# Swaps in a minibinder against a Halodesulfovibrio DUF1499 protein

The target was a DUF1499 domain-containing protein from Halodesulfovibrio, possibly a single domain of it.

Target sequence: MTSKDSNYTATTLDKTMEVDTSDSVLSPCPVSPNCVCSKLPQEDSHYVEPLVPKASTLAVFPKLVEYVQQLPKAELEEKASHYVRVSIRSMFLGFTDDLELFFAGDKIHVRSASRTGWYDFGVNRRRVESIRRYMENELDR

The site lay mainly on two target loops rich in hydrophobic and aromatic residues. One held Met91, Phe92 and Leu93 and led into a strand bearing Phe95. The other ran from Thr116 through Gly117, Trp118 and Tyr119 to Phe121. Target Arg89 and Arg126 added positive charge.

The starting binder was a helical miniprotein of 74 residues: NEAEEMLEILRGGEAERYYQALRRAIREQGYEELLEDFDLDPFKEFMSQLASSDDPETQEKFRRIMRLIRRELQ

Here is the predicted structure of the unmutated complex.
Amino acid sequence: MTSKDSNYTATTLDKTMEVDTSDSVLSPCPVSPNCVCSKLPQEDSHYVEPLVPKASTLAVFPKLVEYVQQLPKAELEEKASHYVRVSIRSMFLGFTDDLELFFAGDKIHVRSASRTGWYDFGVNRRRVESIRRYMENELDR
Amino acid sequence: NEAEEMLEILRGGEAERYYQALRRAIREQGYEELLEDFDLDPFKEFMSQLASSDDPETQEKFRRIMRLIRRELQ
Repeated sequence: MTSKDSNYTATTLDKTMEVDTSDSVLSPCPVSPNCVCSKLPQEDSHYVEPLVPKASTLAVFPKLVEYVQQLPKAELEEKASHYVRVSIRSMFLGFTDDLELFFAGDKIHVRSASRTGWYDFGVNRRRVESIRRYMENELDR
Repeated sequence: NEAEEMLEILRGGEAERYYQALRRAIREQGYEELLEDFDLDPFKEFMSQLASSDDPETQEKFRRIMRLIRRELQ
């Protein structure tokens, strides 16, 4: 007996998840500079632009989900139809960062934050900008 | 008491020497990309926050950084 009903369930969940975008799982940043997030006011020093592909955001999001899992030293922590979180561990001093993507319809919200410490050497912001470049160069065609 | 020592170093004239030592250690470990925009003021903030922390994981990172710095200063 092989179940083929997963396609129907996934489609239903996708529509449900779309309705639930106002309850984003992306927390704001703490006062420390080792966090960037797109769900903040543009005036916030932690602000980064959301990821807005020229192609269909719906088509691009799954490709970004696969890409971030391929980042060096990345490990998948959570994955849902509209959300992914990977942890990224640096060998220098053992810092661990969390990178999150959240599909919000016309954009993809992003948060990159170190779990501990204070100063991140700009790594979290550079990571988001590197992902943006990848999206624009490889996925937005 | 390395924490108190670091806080005193940051107030005195030796902060630059410790900063340059940490930059060398980061470069030697192959993490040169971390040095972009890592100036003396961010270094002082970074070391002060690590030295002042009550969090055991952060205290261990501080000890690791101090070992790297002292090795470069020898």

All structures and binding outcomes described here were computed predictions, not measurements. Each variant was made from the best design so far and compared with it.

## Tyrosine in place of Ile26, threonine in place of Leu34

The binder's Ile26, in helix 2, and Leu34, in the following loop, both rested against target Phe92 and Phe121. With the two swaps, the design was expected to be a weaker binder, and neither was kept. It could not be placed reliably on the target. Tyrosine may have crowded the aromatic patch, or the small, polar threonine may have covered it poorly.

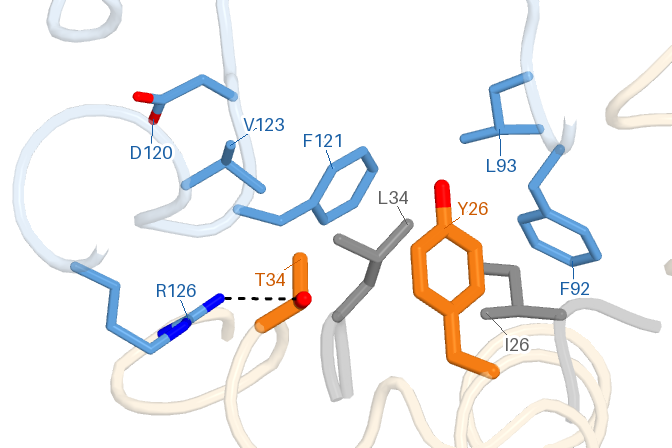
Tyrosine in place of Ile26 and threonine in place of Leu34, with old side chains gray, new ones orange and target residues, including Phe92 and Phe121, blue. Only one of the repeated predictions is pictured each time, with dashes for its possible hydrogen bonds; the description keeps to bonds found in a majority of the models.

## Histidine in place of Pro42

Pro42, in binder helix 3, lay against target Tyr119. This variant was expected to be a stronger binder and became the best design so far. His42 met the same tyrosine, perhaps suiting it with a small ring both aromatic and polar. Contacts also shifted in helix 4, where binder Lys61 lost a hydrogen bond to the backbone of target Leu93 and settled against neighbouring Gly94.

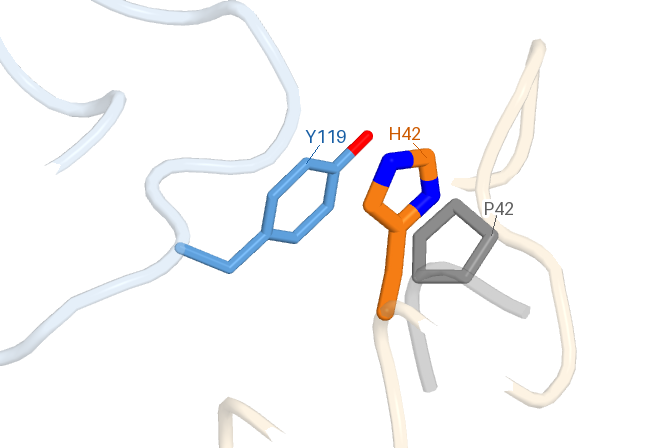
Histidine in place of Pro42, beside target Tyr119.

## Phenylalanine in place of His42

The next swap replaced the binder's new histidine, which touched target Tyr119. A much weaker binder was expected, so His42 stayed. No dependable pose emerged, but an aromatic ring alone was apparently not enough: histidine's smaller size or polar nitrogens may have mattered.

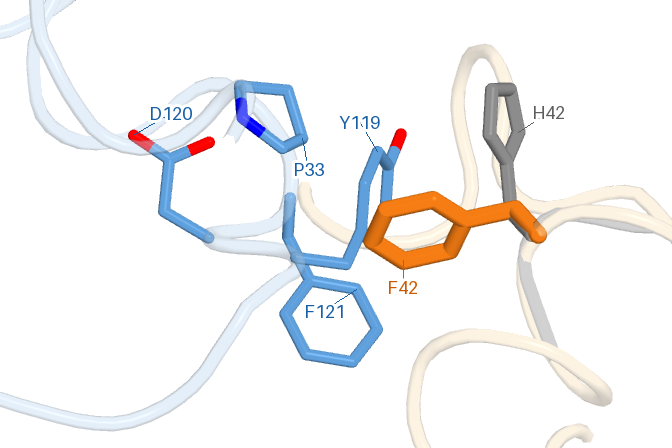
Phenylalanine in place of His42, overlaid on the earlier pose near target Tyr119 and Phe121.

## Aspartate in place of Glu33, asparagine in place of Glu57

Binder loop residue Glu33 grazed target Arg126, while Glu57 in helix 4 formed a salt bridge with target Arg89. The variant was expected to be a weaker binder and was dropped. Asp33 made a backbone hydrogen bond to target Arg126, but Asn57 found no lasting partner. Losing the salt bridge may have outweighed the gain.

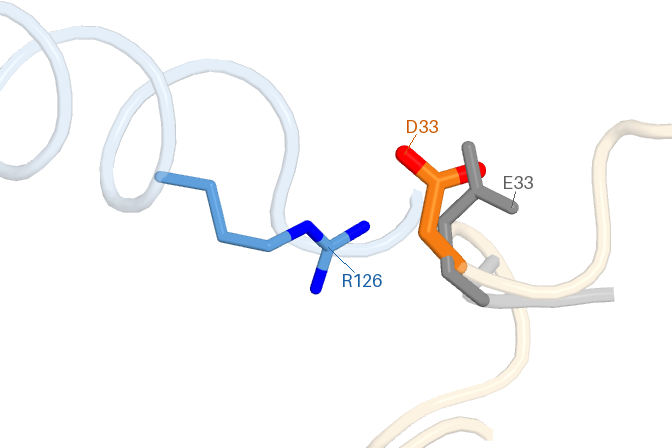
Aspartate in place of Glu33, beside target Arg126.

## Valine in place of Tyr31, serine in place of Glu57

Tyr31, in the binder's loop, leaned on target Phe92, and binder Glu57 paired with target Arg89. Swapping both was expected to give a far weaker binder, and both originals stayed. The variant's position on the target was uncertain. Valine lacks tyrosine's broad ring and serine lacks glutamate's charge, so either loss could have contributed.

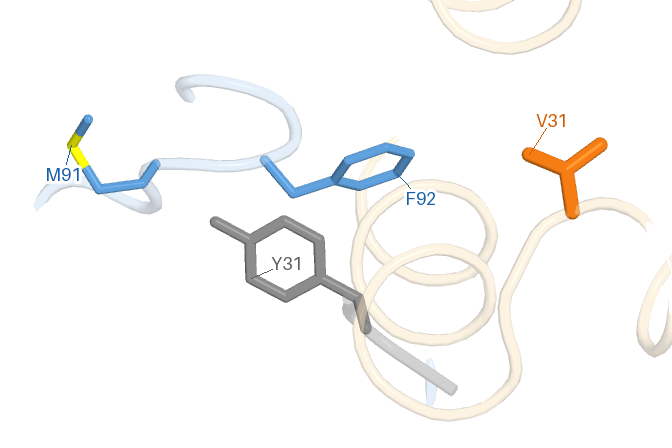
Valine in place of Tyr31, overlaid on the earlier pose near target Met91 and Phe92.

## Methionine in place of Glu45, histidine in place of Gln49

A turn apart in binder helix 3, Glu45 hydrogen-bonded to target Trp118 and Gln49 lay against it. This variant was expected to be a much stronger binder, and both swaps were carried forward. Met45 and His49 each packed against the tryptophan, and binder Tyr31 gained a hydrogen bond to the backbone of target Met91. A flexible nonpolar chain and a flat ring plausibly suited the broad indole, though neither swap was tested alone.

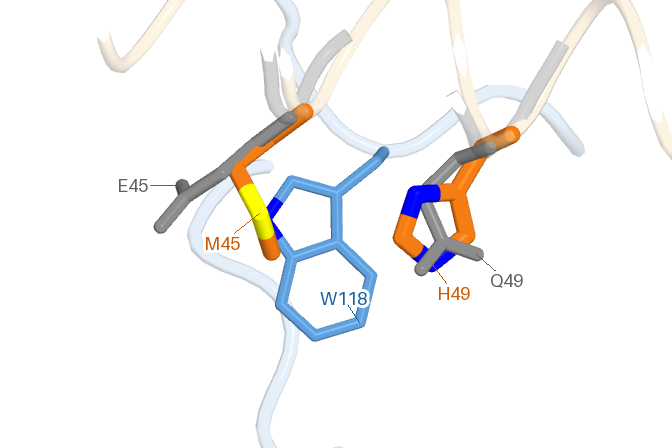
Methionine in place of Glu45 and histidine in place of Gln49, with target Trp118.

## Leucine in place of Ile26, valine in place of Ile65

Binder Ile26 touched target Phe92 and Phe121, and Ile65 in helix 4 touched target Leu93. The result was expected to be a weaker binder and was set aside. Both new residues kept those partners, but the binder's Tyr31, Leu34 and Leu68 lost packing against target Met91, Phe121 and Phe92, respectively. Even conservative changes of shape seemed to unsettle the hydrophobic fit.

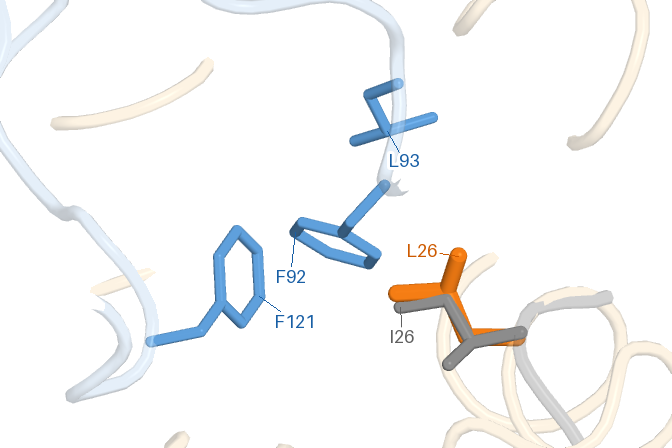
Leucine in place of Ile26, with target Phe92, Leu93 and Phe121.

## Lysine in place of Leu34, glutamine in place of His49

Binder Leu34 covered target Phe92 and Phe121, while binder His49 met target Trp118. A far weaker binder was expected from these swaps, and neither was adopted. Lys34 still reached both phenylalanines but brought its positive charge near target Arg126, and Gln49 still touched the tryptophan. Charge repulsion, loss of the histidine ring or both could have been responsible.

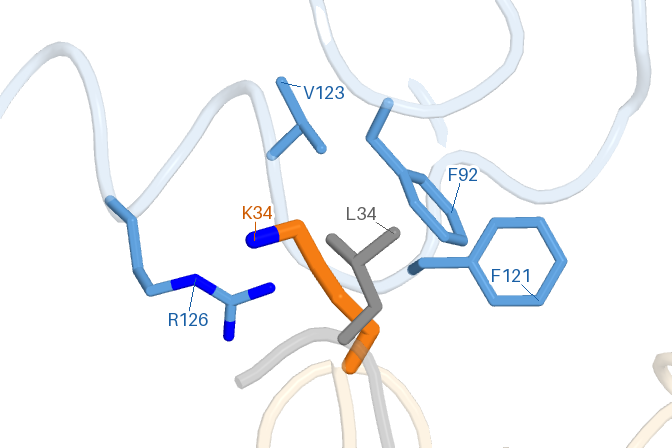
Lysine in place of Leu34, with target Phe92, Phe121, Val123 and Arg126.

## Tyrosine in place of Phe38

Phe38, in the binder's loop, sat against target Tyr119 and Phe121. Adding a hydroxyl was expected to make the design a weaker binder, so phenylalanine remained. Tyr38 kept both contacts, but binder Tyr31 lost its hydrogen bond to target Met91. The polar group may have fitted poorly among the rings and shifted the loop.

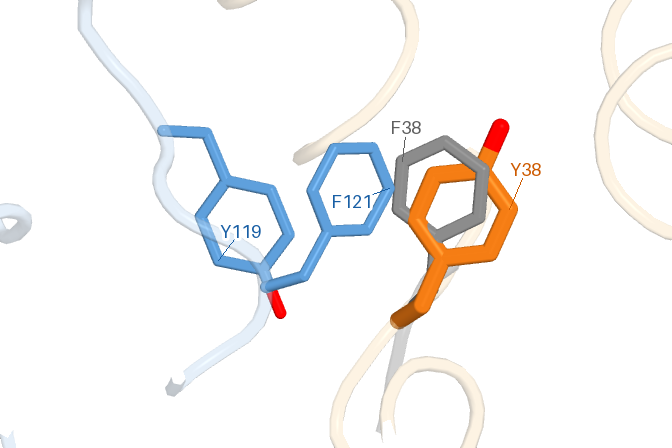
Tyrosine in place of Phe38, with target Tyr119 and Phe121.

## Arginine in place of Glu33

Binder Glu33 made only glancing contact with target Arg126. With its charge reversed, the design was expected to be a much weaker binder, and the swap was discarded. There was no reliable pose to inspect, but repulsion between the two arginines was a plausible cause.

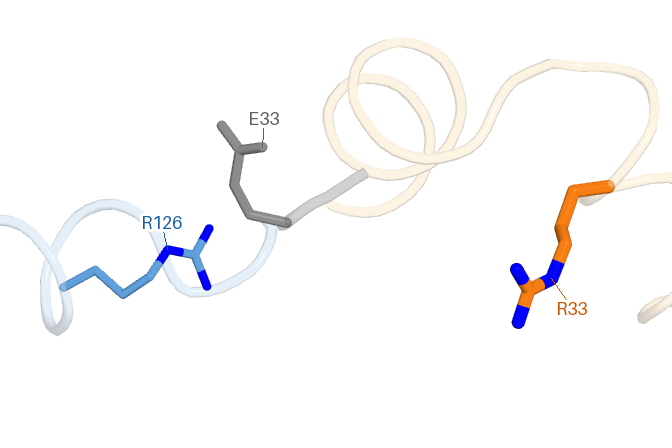
Arginine in place of Glu33, overlaid on the earlier pose near target Arg126.

## Histidine in place of Phe46, alanine in place of Arg64

Phe46 in binder helix 3 contacted target Phe95, Tyr119 and Phe121, and Arg64 in helix 4 hydrogen-bonded to the backbone of target Leu93. The variant was expected to bind about equally well and was not carried forward. His46 left the phenylalanines but hydrogen-bonded to the backbone of target Trp118 and Tyr119, while Ala64 only brushed target Leu93. The new bonds may have offset the losses.

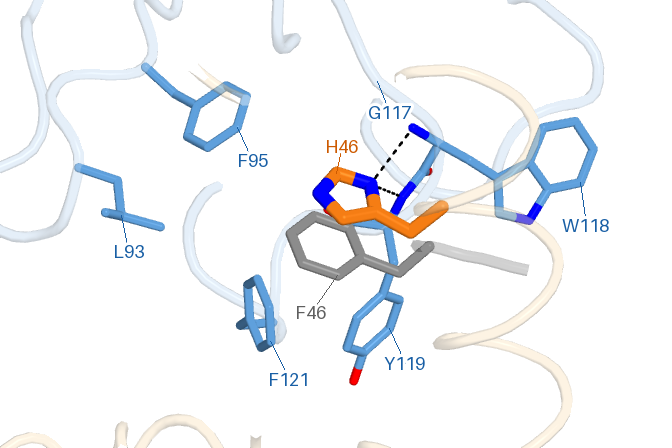
Histidine in place of Phe46, with target residues including Phe95, Trp118, Tyr119 and Phe121.

## Asparagine in place of Asp55, aspartate in place of Thr58

Asp55, in a binder loop, had no persistent target contact, and Thr58 in helix 4 scarcely reached target Thr116. Together the swaps were expected to yield a stronger binder, which became the best design so far. Asn55 only grazed the threonine, but Asp58 hydrogen-bonded to the backbone of target Gly117, against which binder Phe46 and His49 now also packed. A closer fit to this loop may have outweighed losses that included binder Glu57's salt bridge to target Arg89.

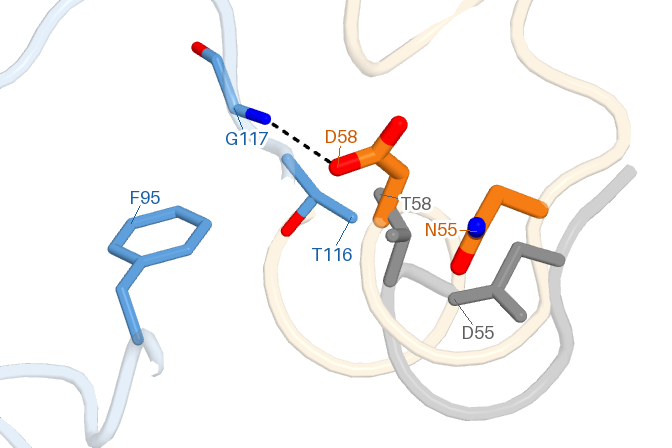
Asparagine in place of Asp55 and aspartate in place of Thr58, with target Phe95, Thr116 and Gly117.

## Phenylalanine in place of His49, aspartate in place of Glu57

Binder His49 lay on target Gly117 and Trp118, while binder Glu57 now just skimmed target Thr96 and Thr116. This pairing was expected to be a weaker binder and was dropped. Phe49 kept histidine's partners and Asp57 hydrogen-bonded to target Thr116, but binder Phe46 lost contact with target Gly117 and binder Arg64 lost its bond to the backbone of target Phe92. Either swap may have nudged the helices out of position.

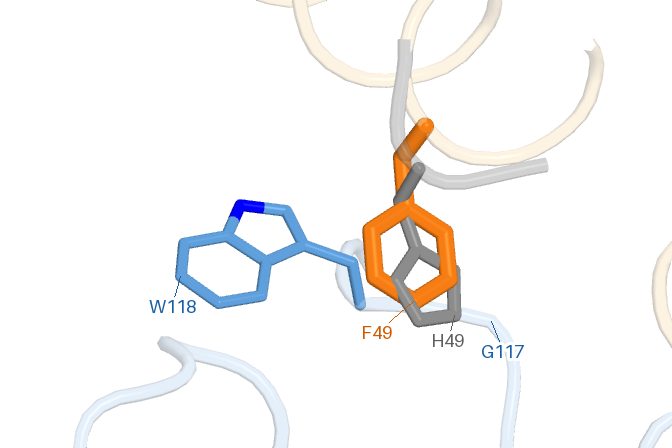
Phenylalanine in place of His49, with target Gly117 and Trp118.

## Phenylalanine in place of Tyr31, arginine in place of Met45

Binder Tyr31 touched target Met91 and Phe92 and hydrogen-bonded to the former's backbone, while binder Met45 rested on target Trp118. Neither a stronger nor a weaker binder was expected, and the swaps were not kept. Phe31 preserved the packing without the bond, and Arg45 hardly met the tryptophan. Unless opposing effects cancelled, neither the hydroxyl nor the methionine appeared essential.

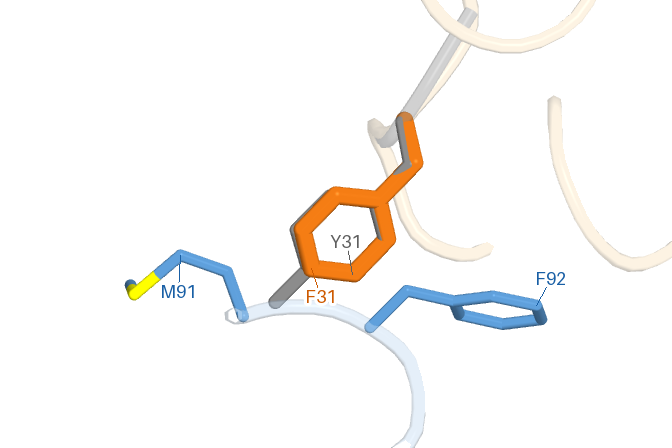
Phenylalanine in place of Tyr31, with target Met91 and Phe92.

## Asparagine in place of Phe46, glutamate in place of Asp58

Binder Phe46 sat among target Phe95, Gly117, Tyr119 and Phe121, and binder Asp58 bonded to that glycine's backbone. The variant was expected to be a far weaker binder and was rejected. Glu58 retained the bond, while Asn46 left the phenylalanines and hydrogen-bonded to the backbone of target Trp118 and Tyr119. Histidine had done likewise in a tolerated variant, so a ring may have mattered here, although the longer glutamate could also have hurt.

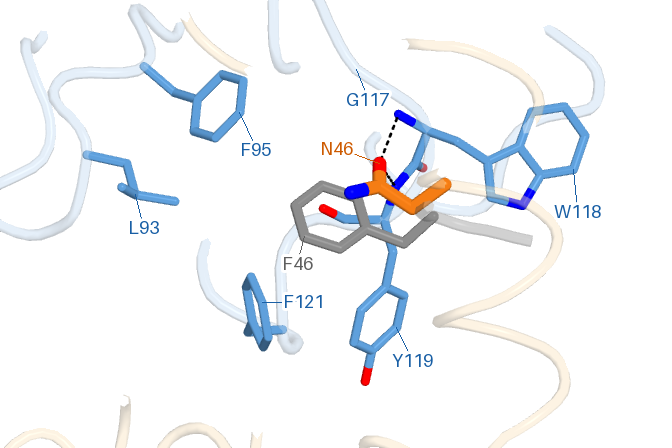
Asparagine in place of Phe46, with target residues including Phe95, Gly117, Tyr119 and Phe121.

## Methionine in place of His42, glutamine in place of Leu50

In binder helix 3, His42 met target Tyr119 and Leu50 lightly touched target Phe95 and Gly117. Replacing both was expected to produce a much weaker binder, so they stayed. Met42 still met the tyrosine, Gln50 remained peripheral, and binder Phe46 lost contact with target Gly117. These modest changes did not explain so large a decline.

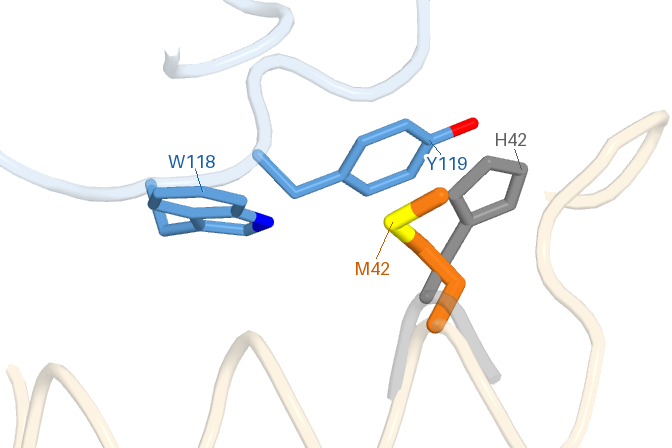
Methionine in place of His42, with target Trp118 and Tyr119.

## Phenylalanine in place of Tyr31, valine in place of Arg64

Binder Tyr31 engaged target Met91 and Phe92, while binder Arg64 bonded to the backbone of target Phe92 and lay along target Leu93. The variant was expected to be a far weaker binder and was not kept. It had no trustworthy pose. Because Phe31 and Ala64 had each been tolerated in other pairs, suspicion fell on valine itself, whose branching near the backbone suits helices poorly.

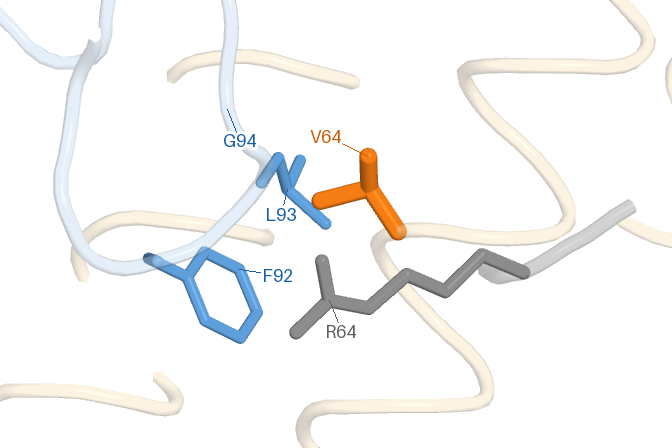
Valine in place of Arg64, overlaid on the earlier pose near target Phe92, Leu93 and Gly94.

## The resulting design

The best design overall carried histidine in place of Pro42, methionine in place of Glu45, histidine in place of Gln49, asparagine in place of Asp55 and aspartate in place of Thr58. It was expected to be a much stronger binder than the starting design, and its interface was predicted with confidence.

Final sequence: NEAEEMLEILRGGEAERYYQALRRAIREQGYEELLEDFDLDHFKMFMSHLASSDNPEDQEKFRRIMRLIRRELQ

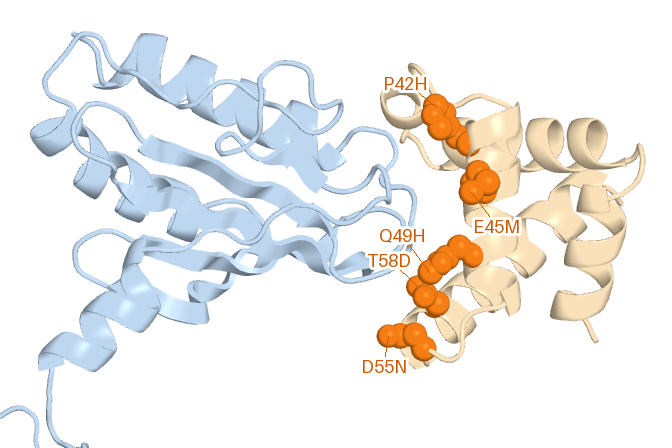
The whole final complex, with the target pale blue, the binder pale orange and side chains that differ from the start as orange spheres.

## What the predictions favored

The predictions favored close hydrophobic cover for target Phe92, Leu93 and Phe121, supplied by the binder's Ile26, Leu34, Phe38, Ile65 and Leu68 and an aromatic ring at position 31. Along binder helix 3, they favored histidine at 42 against target Tyr119, a ring at 46, and histidine at 49 against target Trp118, with position 45 seemingly more forgiving. The binder's Asp58, Lys61 and Arg64 added hydrogen bonds to the target's backbone, though Arg64 appeared replaceable. Most of these preferences came from paired swaps and remained inferences.

The predictions disfavored positive charge near target Arg126, at binder position 33 and possibly 34, as well as phenylalanine at 42, tyrosine at 38 and probably valine at 64. Every variant that altered the binder's Ile26, Leu34 or Ile65 was also expected to be a weaker binder, which argued for preserving the shapes of those aliphatic side chains.